Student: The target is a DUF5615 domain-containing protein.

Target sequence: MKFLIDEDLSPNVARHLCEKLLLDAVAVRDRGLLGVNDRQILEYAFNEDRILITANICDFEKFASEVEVHAGIVFIQEGDLLRNEQIEICIQAVGLIQQEIENDGDMINRVLYISLDGTKELKTLP

Starting minibinder sequence: ELQTQSRFREILIEKVDNRKSKIAAHLHLPEIREAFELYDELMIETNKAYTEFRDGKGLPYKETVALFLEIRAEIGQIRSDAKKAIKANQ

Backbone model:
Amino acid sequence: MKFLIDEDLSPNVARHLCEKLLLDAVAVRDRGLLGVNDRQILEYAFNEDRILITANICDFEKFASEVEVHAGIVFIQEGDLLRNEQIEICIQAVGLIQQEIENDGDMINRVLYISLDGTKELKTLP
Amino acid sequence: ELQTQSRFREILIEKVDNRKSKIAAHLHLPEIREAFELYDELMIETNKAYTEFRDGKGLPYKETVALFLEIRAEIGQIRSDAKKAIKANQ
Repeated sequence: MKFLIDEDLSPNVARHLCEKLLLDAVAVRDRGLLGVNDRQILEYAFNEDRILITANICDFEKFASEVEVHAGIVFIQEGDLLRNEQIEICIQAVGLIQQEIENDGDMINRVLYISLDGTKELKTLP
Repeated sequence: ELQTQSRFREILIEKVDNRKSKIAAHLHLPEIREAFELYDELMIETNKAYTEFRDGKGLPYKETVALFLEIRAEIGQIRSDAKKAIKANQ
């Protein structure tokens, strides 16, 4: 499974996932996608088979409801996490997605809401 | 729109291939042979829908996506039924 780390999160999140968890994760800013609109980010993610991780629920929730298909989104509900907290919550999100895939699921047209306090909800969107 | 449909077709093909690989050791079971036949039918449907969309003769973009989402759900159901059959024969 592959990930795309949105610009509102530290690029060190992608680095940590790659180096410590040996996952395929890239940051939006490292792929030259800064300034690209959010709808185009979702299209890029689907075409690269990448699950988007973002704290920008407001914009991406709207675009996820408008597109016909996307590769899945993790919504971090806190907007003010420290870098280490961002890494910690992303590790938790990856673990939940791994369980979903092991149970023969996928993230296509699904969104995972997650908080540091352990709150989590996996929904279909659109 | 064409790139997205091409990618979705590839995803569905990969899912079917992966599922068939995981249950191939159980082809002595009639339920597993049936699962292979159903997967083959879904791949024919997937390729036909993609080709017709690409050639401008098929369903519009939104309806083709909806069809691929339905095929994705059917792939999952076939896998669930196959798992039950394998477990029942252990």

Tutor: All structures and binding effects here are computed predictions that only experiments could confirm.

Student: With the starting binder as the template, what does Val65→Tyr do? The valine rests against the target's Glu68 and Val69.

Tutor: It is predicted to impair binding severely. No reliable bound arrangement emerges, so the cause is uncertain, but an aromatic ring may be too bulky for the valine's place.

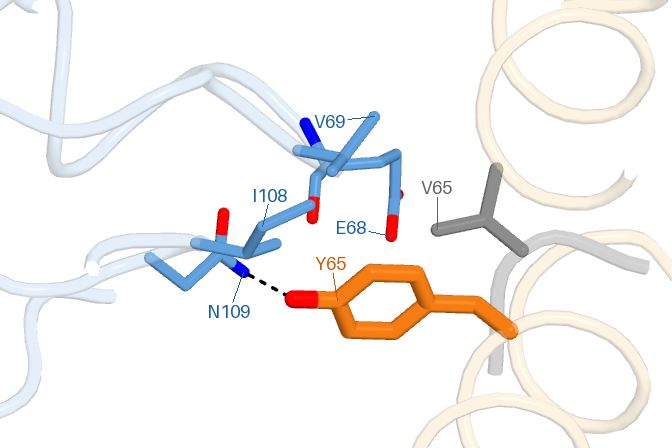
Val65→Tyr, with the old side chain gray, the new one orange, and target residues Glu68, Val69, Ile108 and Asn109 blue. Throughout, dashed lines are the polar contacts of just the one model drawn; the text follows the consensus of the predictions, so the two can differ.

Student: What about Arg7→Gly/Arg79→Pro? Arg7, on helix 1, touches target Phe46 and Asn47 and forms a salt bridge with Asp49. Arg79, on helix 3, bridges to target Asp104.

Tutor: Computed binding goes down. Neither replacement keeps a steady contact, although binder Thr4 gains a hydrogen bond to target Asn47. Two positive charges are gone, and both glycine and proline tend to destabilize helices, so either mutation could be responsible.

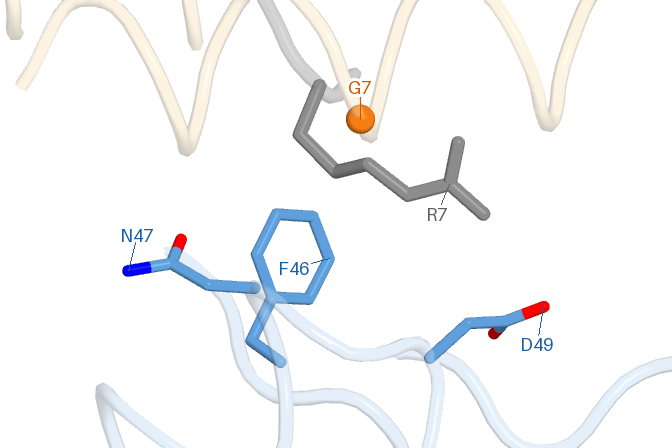
Arg7→Gly beside target Phe46, Asn47 and Asp49.

Student: And if that same Arg7 changes alone, as Arg7→Leu?

Tutor: This mutant ranks lower than the template. Leucine still touches all three target residues, but the salt bridge disappears and binder Ile11 loses target Phe46. A positive charge probably suits this acidic neighborhood better than hydrocarbon alone.

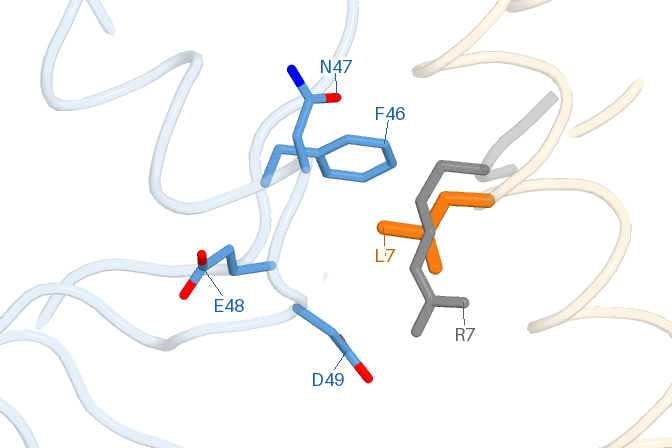
Arg7→Leu with target Phe46, Asn47, Glu48 and Asp49.

Student: How does Arg79→Lys fare, at the salt bridge to target Asp104?

Tutor: Predicted binding is about the same. Lysine stays against Asp104 and hydrogen-bonds to the target's Asn103 backbone, which may offset the lost bridge. The template keeps arginine.

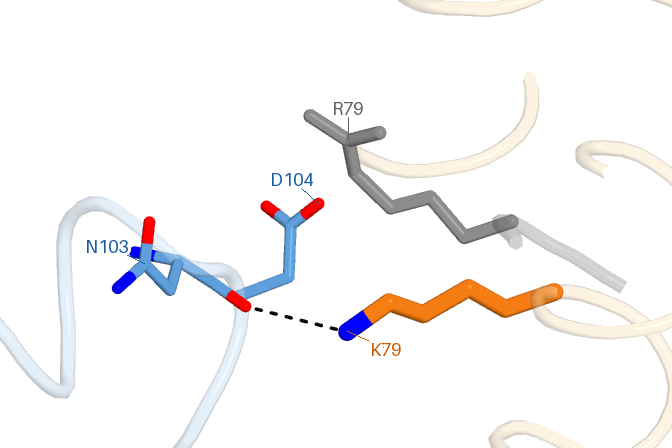
Arg79→Lys near target Asn103 and Asp104.

Student: Consider Phe8→Leu/Arg72→Met. Phe8 lies against target Phe46, Val69 and Ile108. Arg72 bridges to target Asp106, touches Ile108 and hydrogen-bonds to its backbone.

Tutor: The ranking hardly moves, and the template stays. Leucine retains target Phe46 and Val69, while methionine covers Ile108. Nonpolar contact seems sufficient for this pair, even without the arginine's polar bonds.

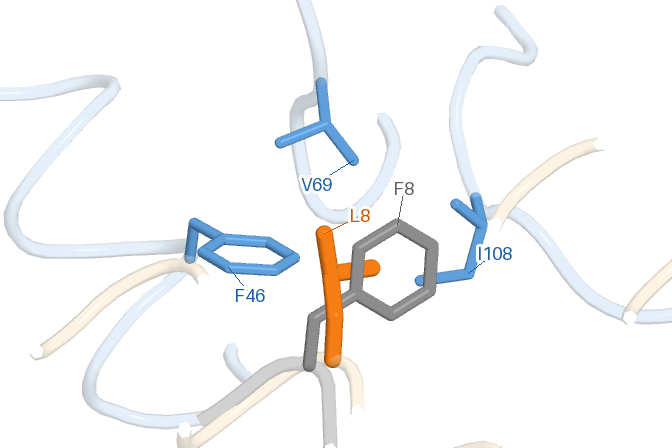
Phe8→Leu with target Phe46, Val69 and Ile108.

Student: Binder Leu69 only grazes target Glu68, Ile108 and Asn109. What happens with Leu69→Val?

Tutor: The modelled interface deteriorates. Valine brushes only Asn109, which suggests that leucine's extra reach is useful despite its light contacts. Valine is also less comfortable in a helix.

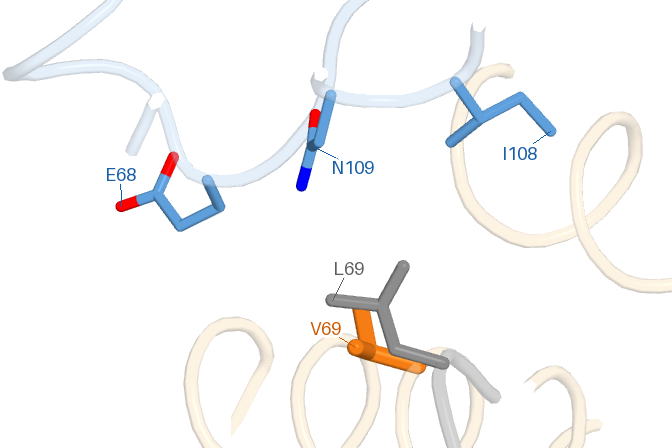
Leu69→Val facing target Glu68, Ile108 and Asn109.

Student: And Gln3→His/Leu69→Phe, changing that leucine along with a glutamine that touches target Asn47?

Tutor: Computed binding falls sharply, and the binder cannot be placed with confidence. Phenylalanine might crowd the interface, but its effect cannot be separated from the histidine's.

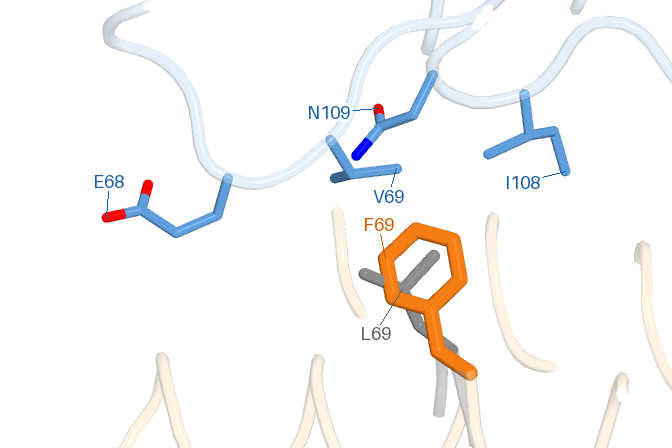
Leu69→Phe with target Glu68, Val69, Ile108 and Asn109.

Student: What does Leu69→Lys do alone, given the leucine's light contact with target Glu68 and Ile108?

Tutor: That is expected to be a much weaker binder. There is no dependable structure to inspect, but partly burying a charge may cost more than attraction to Glu68 repays.

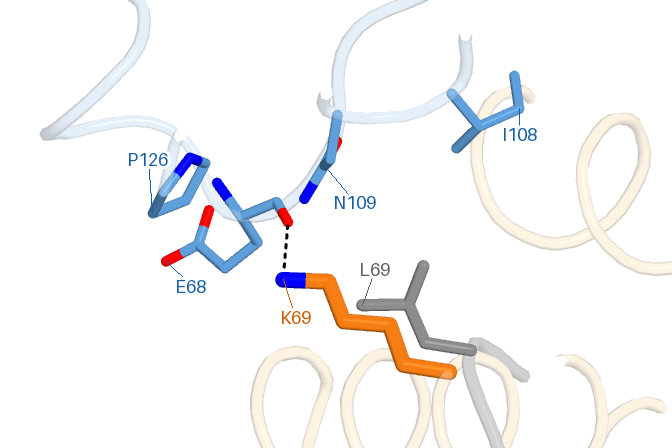
Leu69→Lys among target Glu68, Ile108, Asn109 and Pro126.

Student: How about Val65→Lys, where valine meets target Glu68 and Val69?

Tutor: It ranks lower, again without a trustworthy placement. Since tyrosine also fares poorly here, the position appears to prefer a compact nonpolar side chain.

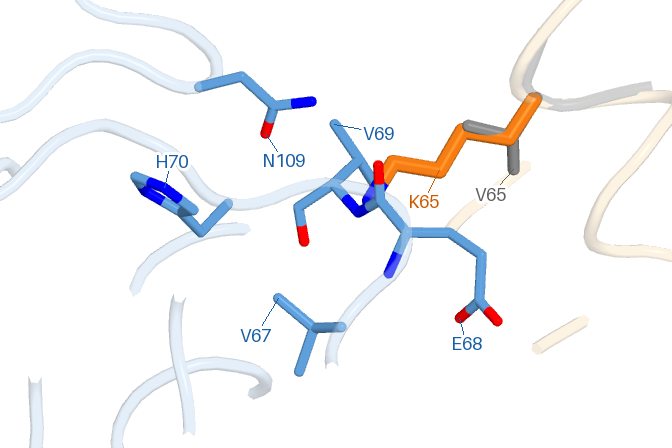
Val65→Lys laid onto the template's pose, with target residues including Glu68, Val69 and His70.

Student: Binder Asn18, on helix 1, has no lasting contact with the target. What comes of Asn18→Glu?

Tutor: It is predicted to improve binding, and this mutant becomes the template. Glutamate makes no steady contact either, and binder Arg72 loses its close fit against target Asp106, so the contacts do not explain the gain.

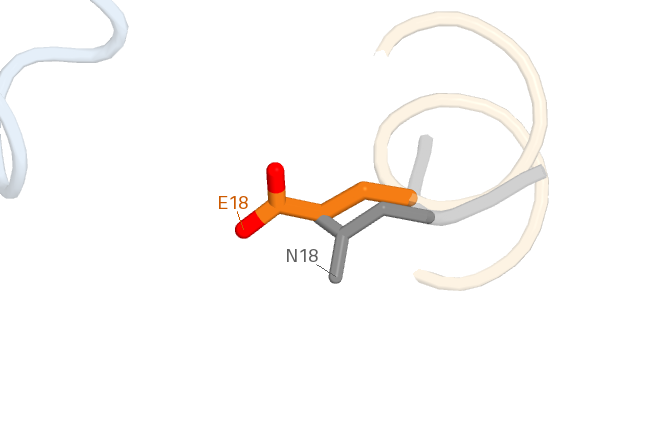
Asn18→Glu, with no target residue close enough to draw.

Student: On that template, what about Thr4→Ile? The threonine leans on target Phe46.

Tutor: Computed binding is essentially unchanged, so threonine stays. Isoleucine touches target Glu43 as well as Phe46, and binder Lys62 gains a salt bridge to target Glu68. Extra contacts need not raise a design's rank.

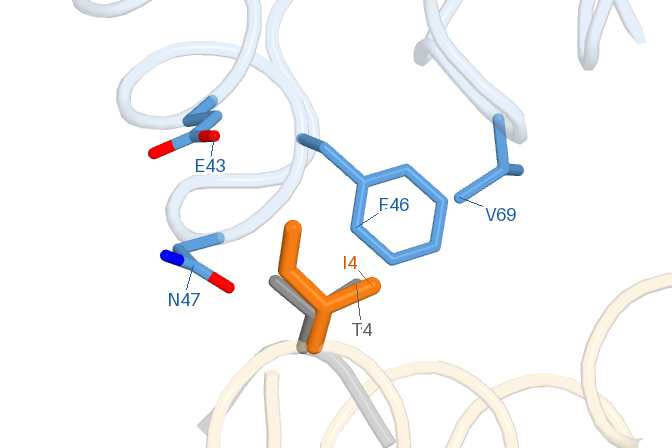
Thr4→Ile near target Glu43, Phe46, Asn47 and Val69.

Student: Take Phe8→Asp/Leu69→Val. Phe8 contacts target Phe46, Val69 and Ile108, while Leu69 skims target Glu68, Ile108 and Asn109.

Tutor: The modelled interface deteriorates badly, leaving no convincing bound arrangement. Aspartate probably suits that hydrophobic patch poorly, but Leu69→Val ranks lower by itself on the earlier template, so both may contribute.

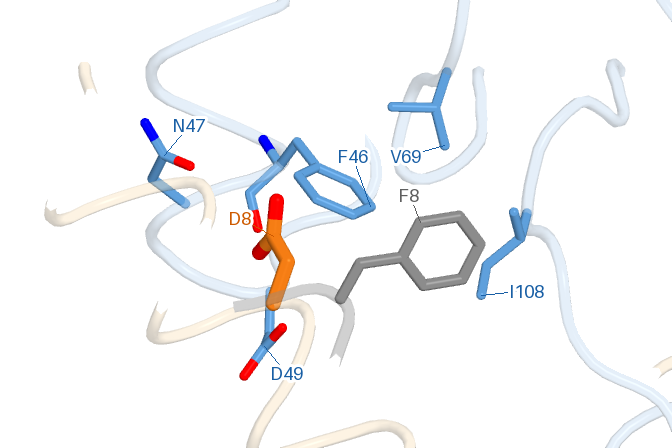
Phe8→Asp laid onto the template's pose, with target residues including Phe46, Val69 and Ile108.

Student: What does Gly76→Met do? This helix 3 glycine makes no consistent target contact.

Tutor: Computed binding goes up, and Met76 joins Glu18 in the template. Methionine reaches target Asp106, although binder Arg72 loses its hydrogen bond to the target's Ile108 backbone. The flexible side chain plausibly fills empty space, and it may also steady the helix.

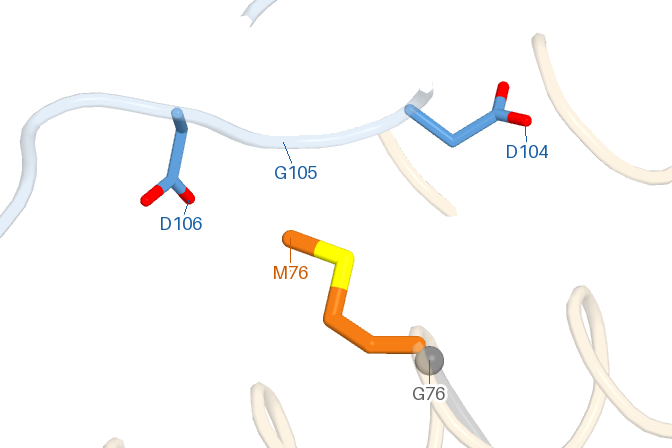
Gly76→Met beside target Asp104, Gly105 and Asp106.

Student: And Phe8→Tyr/Lys22→His? In this template, Phe8 touches target Phe46 and Val69, and Lys22 bridges to target Asp104.

Tutor: The pair is predicted to impair binding. The binder sits differently, and neither new residue holds a contact. A hydroxyl at the hydrophobic patch, the lost charge pair, or both could account for that.

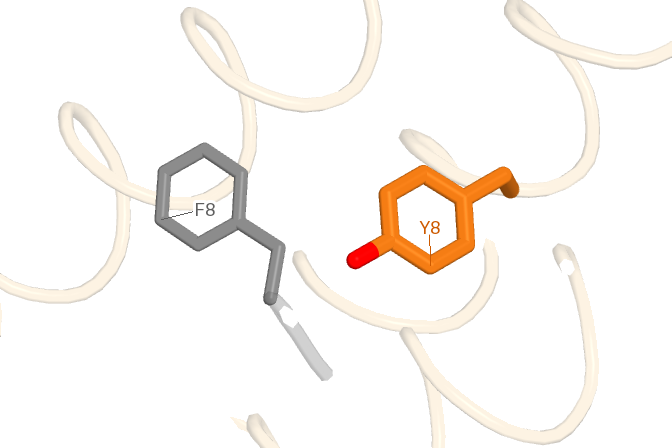
Phe8→Tyr, with the old binder laid onto the new pose and no target residue near enough to draw.

Student: What happens with Arg79→His, at the arginine's salt bridge to target Asp104?

Tutor: It ranks about level with the template and is not carried forward. Histidine touches Asp104 and hydrogen-bonds to it, while binder Met76 loses target Asp106. As with lysine, another polar partner seems adequate here.

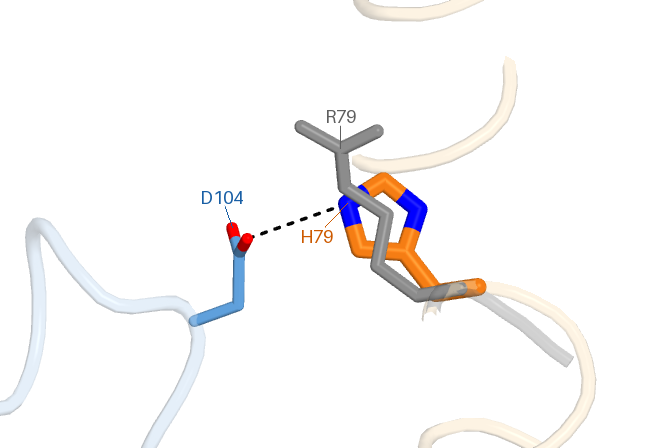
Arg79→His next to target Asp104.

Student: Binder Tyr61 lies against target Glu68. How does Tyr61→Arg compare?

Tutor: A weaker binder is expected. Despite its opposite charge, arginine makes no stable contact with Glu68 or any other target residue. The flat ring probably offers a surface that a flexible chain does not reproduce.

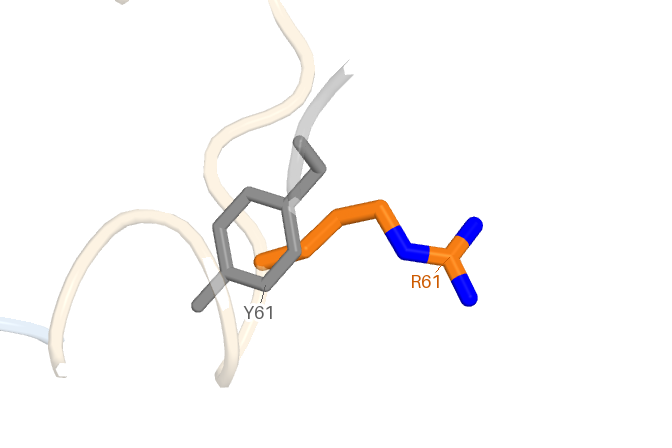
Tyr61→Arg, with the old binder laid onto the new pose and no target residue within drawing range.

Student: What about Thr4→Asn/Met76→Trp? Thr4 touches target Phe46, and Met76 touches target Asp106.

Tutor: This mutant ranks far lower. Asparagine keeps Phe46 and hydrogen-bonds to target Asn47, while tryptophan contacts target Asp104 instead of Asp106. Binder Phe8 and Arg72 even regain interactions with target Ile108. These contacts do not explain so large a drop. Tryptophan's bulk may matter, but neither mutation is isolated.

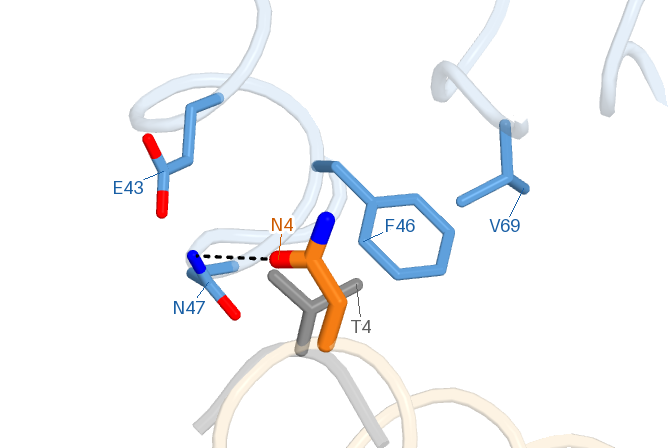
Thr4→Asn with target Glu43, Phe46, Asn47 and Val69.

Student: And Glu1→Ser/Arg7→Lys? Glu1, at the binder's tip, has no steady partner. Arg7 touches target Phe46 and Asn47 and bridges to Asp49.

Tutor: The modelled interface improves, and both mutations enter the template. Serine just brushes target Glu43, and lysine keeps Phe46 and Asn47 without the salt bridge. Binder Thr4 gains a hydrogen bond to target Asn47, while binder Ile11 and Lys15 settle against target Asp49 and Asp106, respectively. Removing a negative charge near Glu43 while keeping position 7 positive may help, though neither mutation can take the credit alone.

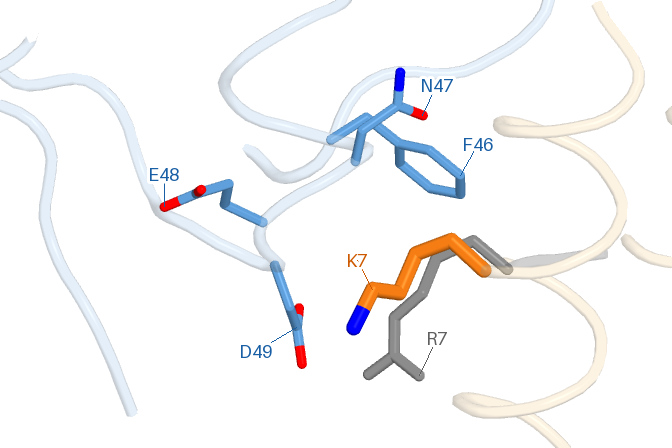
Arg7→Lys with target Phe46, Asn47, Glu48 and Asp49.

Student: Which design ranks highest overall?

Tutor: The one carrying Glu1→Ser/Arg7→Lys/Asn18→Glu/Gly76→Met. It is predicted to bind far better than the starting design, with a confidently modelled interface.

Its sequence is: SLQTQSKFREILIEKVDERKSKIAAHLHLPEIREAFELYDELMIETNKAYTEFRDGKGLPYKETVALFLEIRAEIMQIRSDAKKAIKANQ

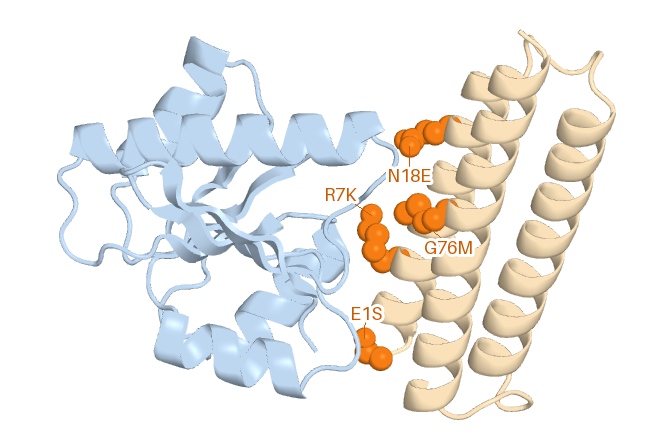
The whole final complex, with the target pale blue, the binder pale orange, and side chains that differ from the start as orange spheres.

Student: So what does this target want from a binder?

Tutor: The predictions favor two helices that cover a hydrophobic patch and present positive side chains to the acidic residues around it. On helix 1, binder Thr4, Phe8 and Ile11 gather around target Phe46. Position 8 suits a nonpolar residue, and position 7 a positive one. On helix 3, the preferred choices are tyrosine at 61 and compact valine at 65, both against target Glu68, with leucine at 69 and methionine at 76, the latter against target Gly105 and Asp106.

Binder Lys15 and Arg72 pair with target Asp106, while binder Lys22, Arg79 and Lys83 pair with target Asp104. Not every bridge appears essential: position 79 accepts lysine or histidine, and 72 accepts methionine alongside Leu8. Glutamate is favored at binder position 18, for unclear reasons.

The predictions argue against bulky or charged residues at 65, valine or lysine at 69, leucine at 7 and arginine at 61. Aspartate or tyrosine at 8, tryptophan at 76 and helix breakers at 7 and 79 also look unfavorable, though that evidence comes only from double mutants.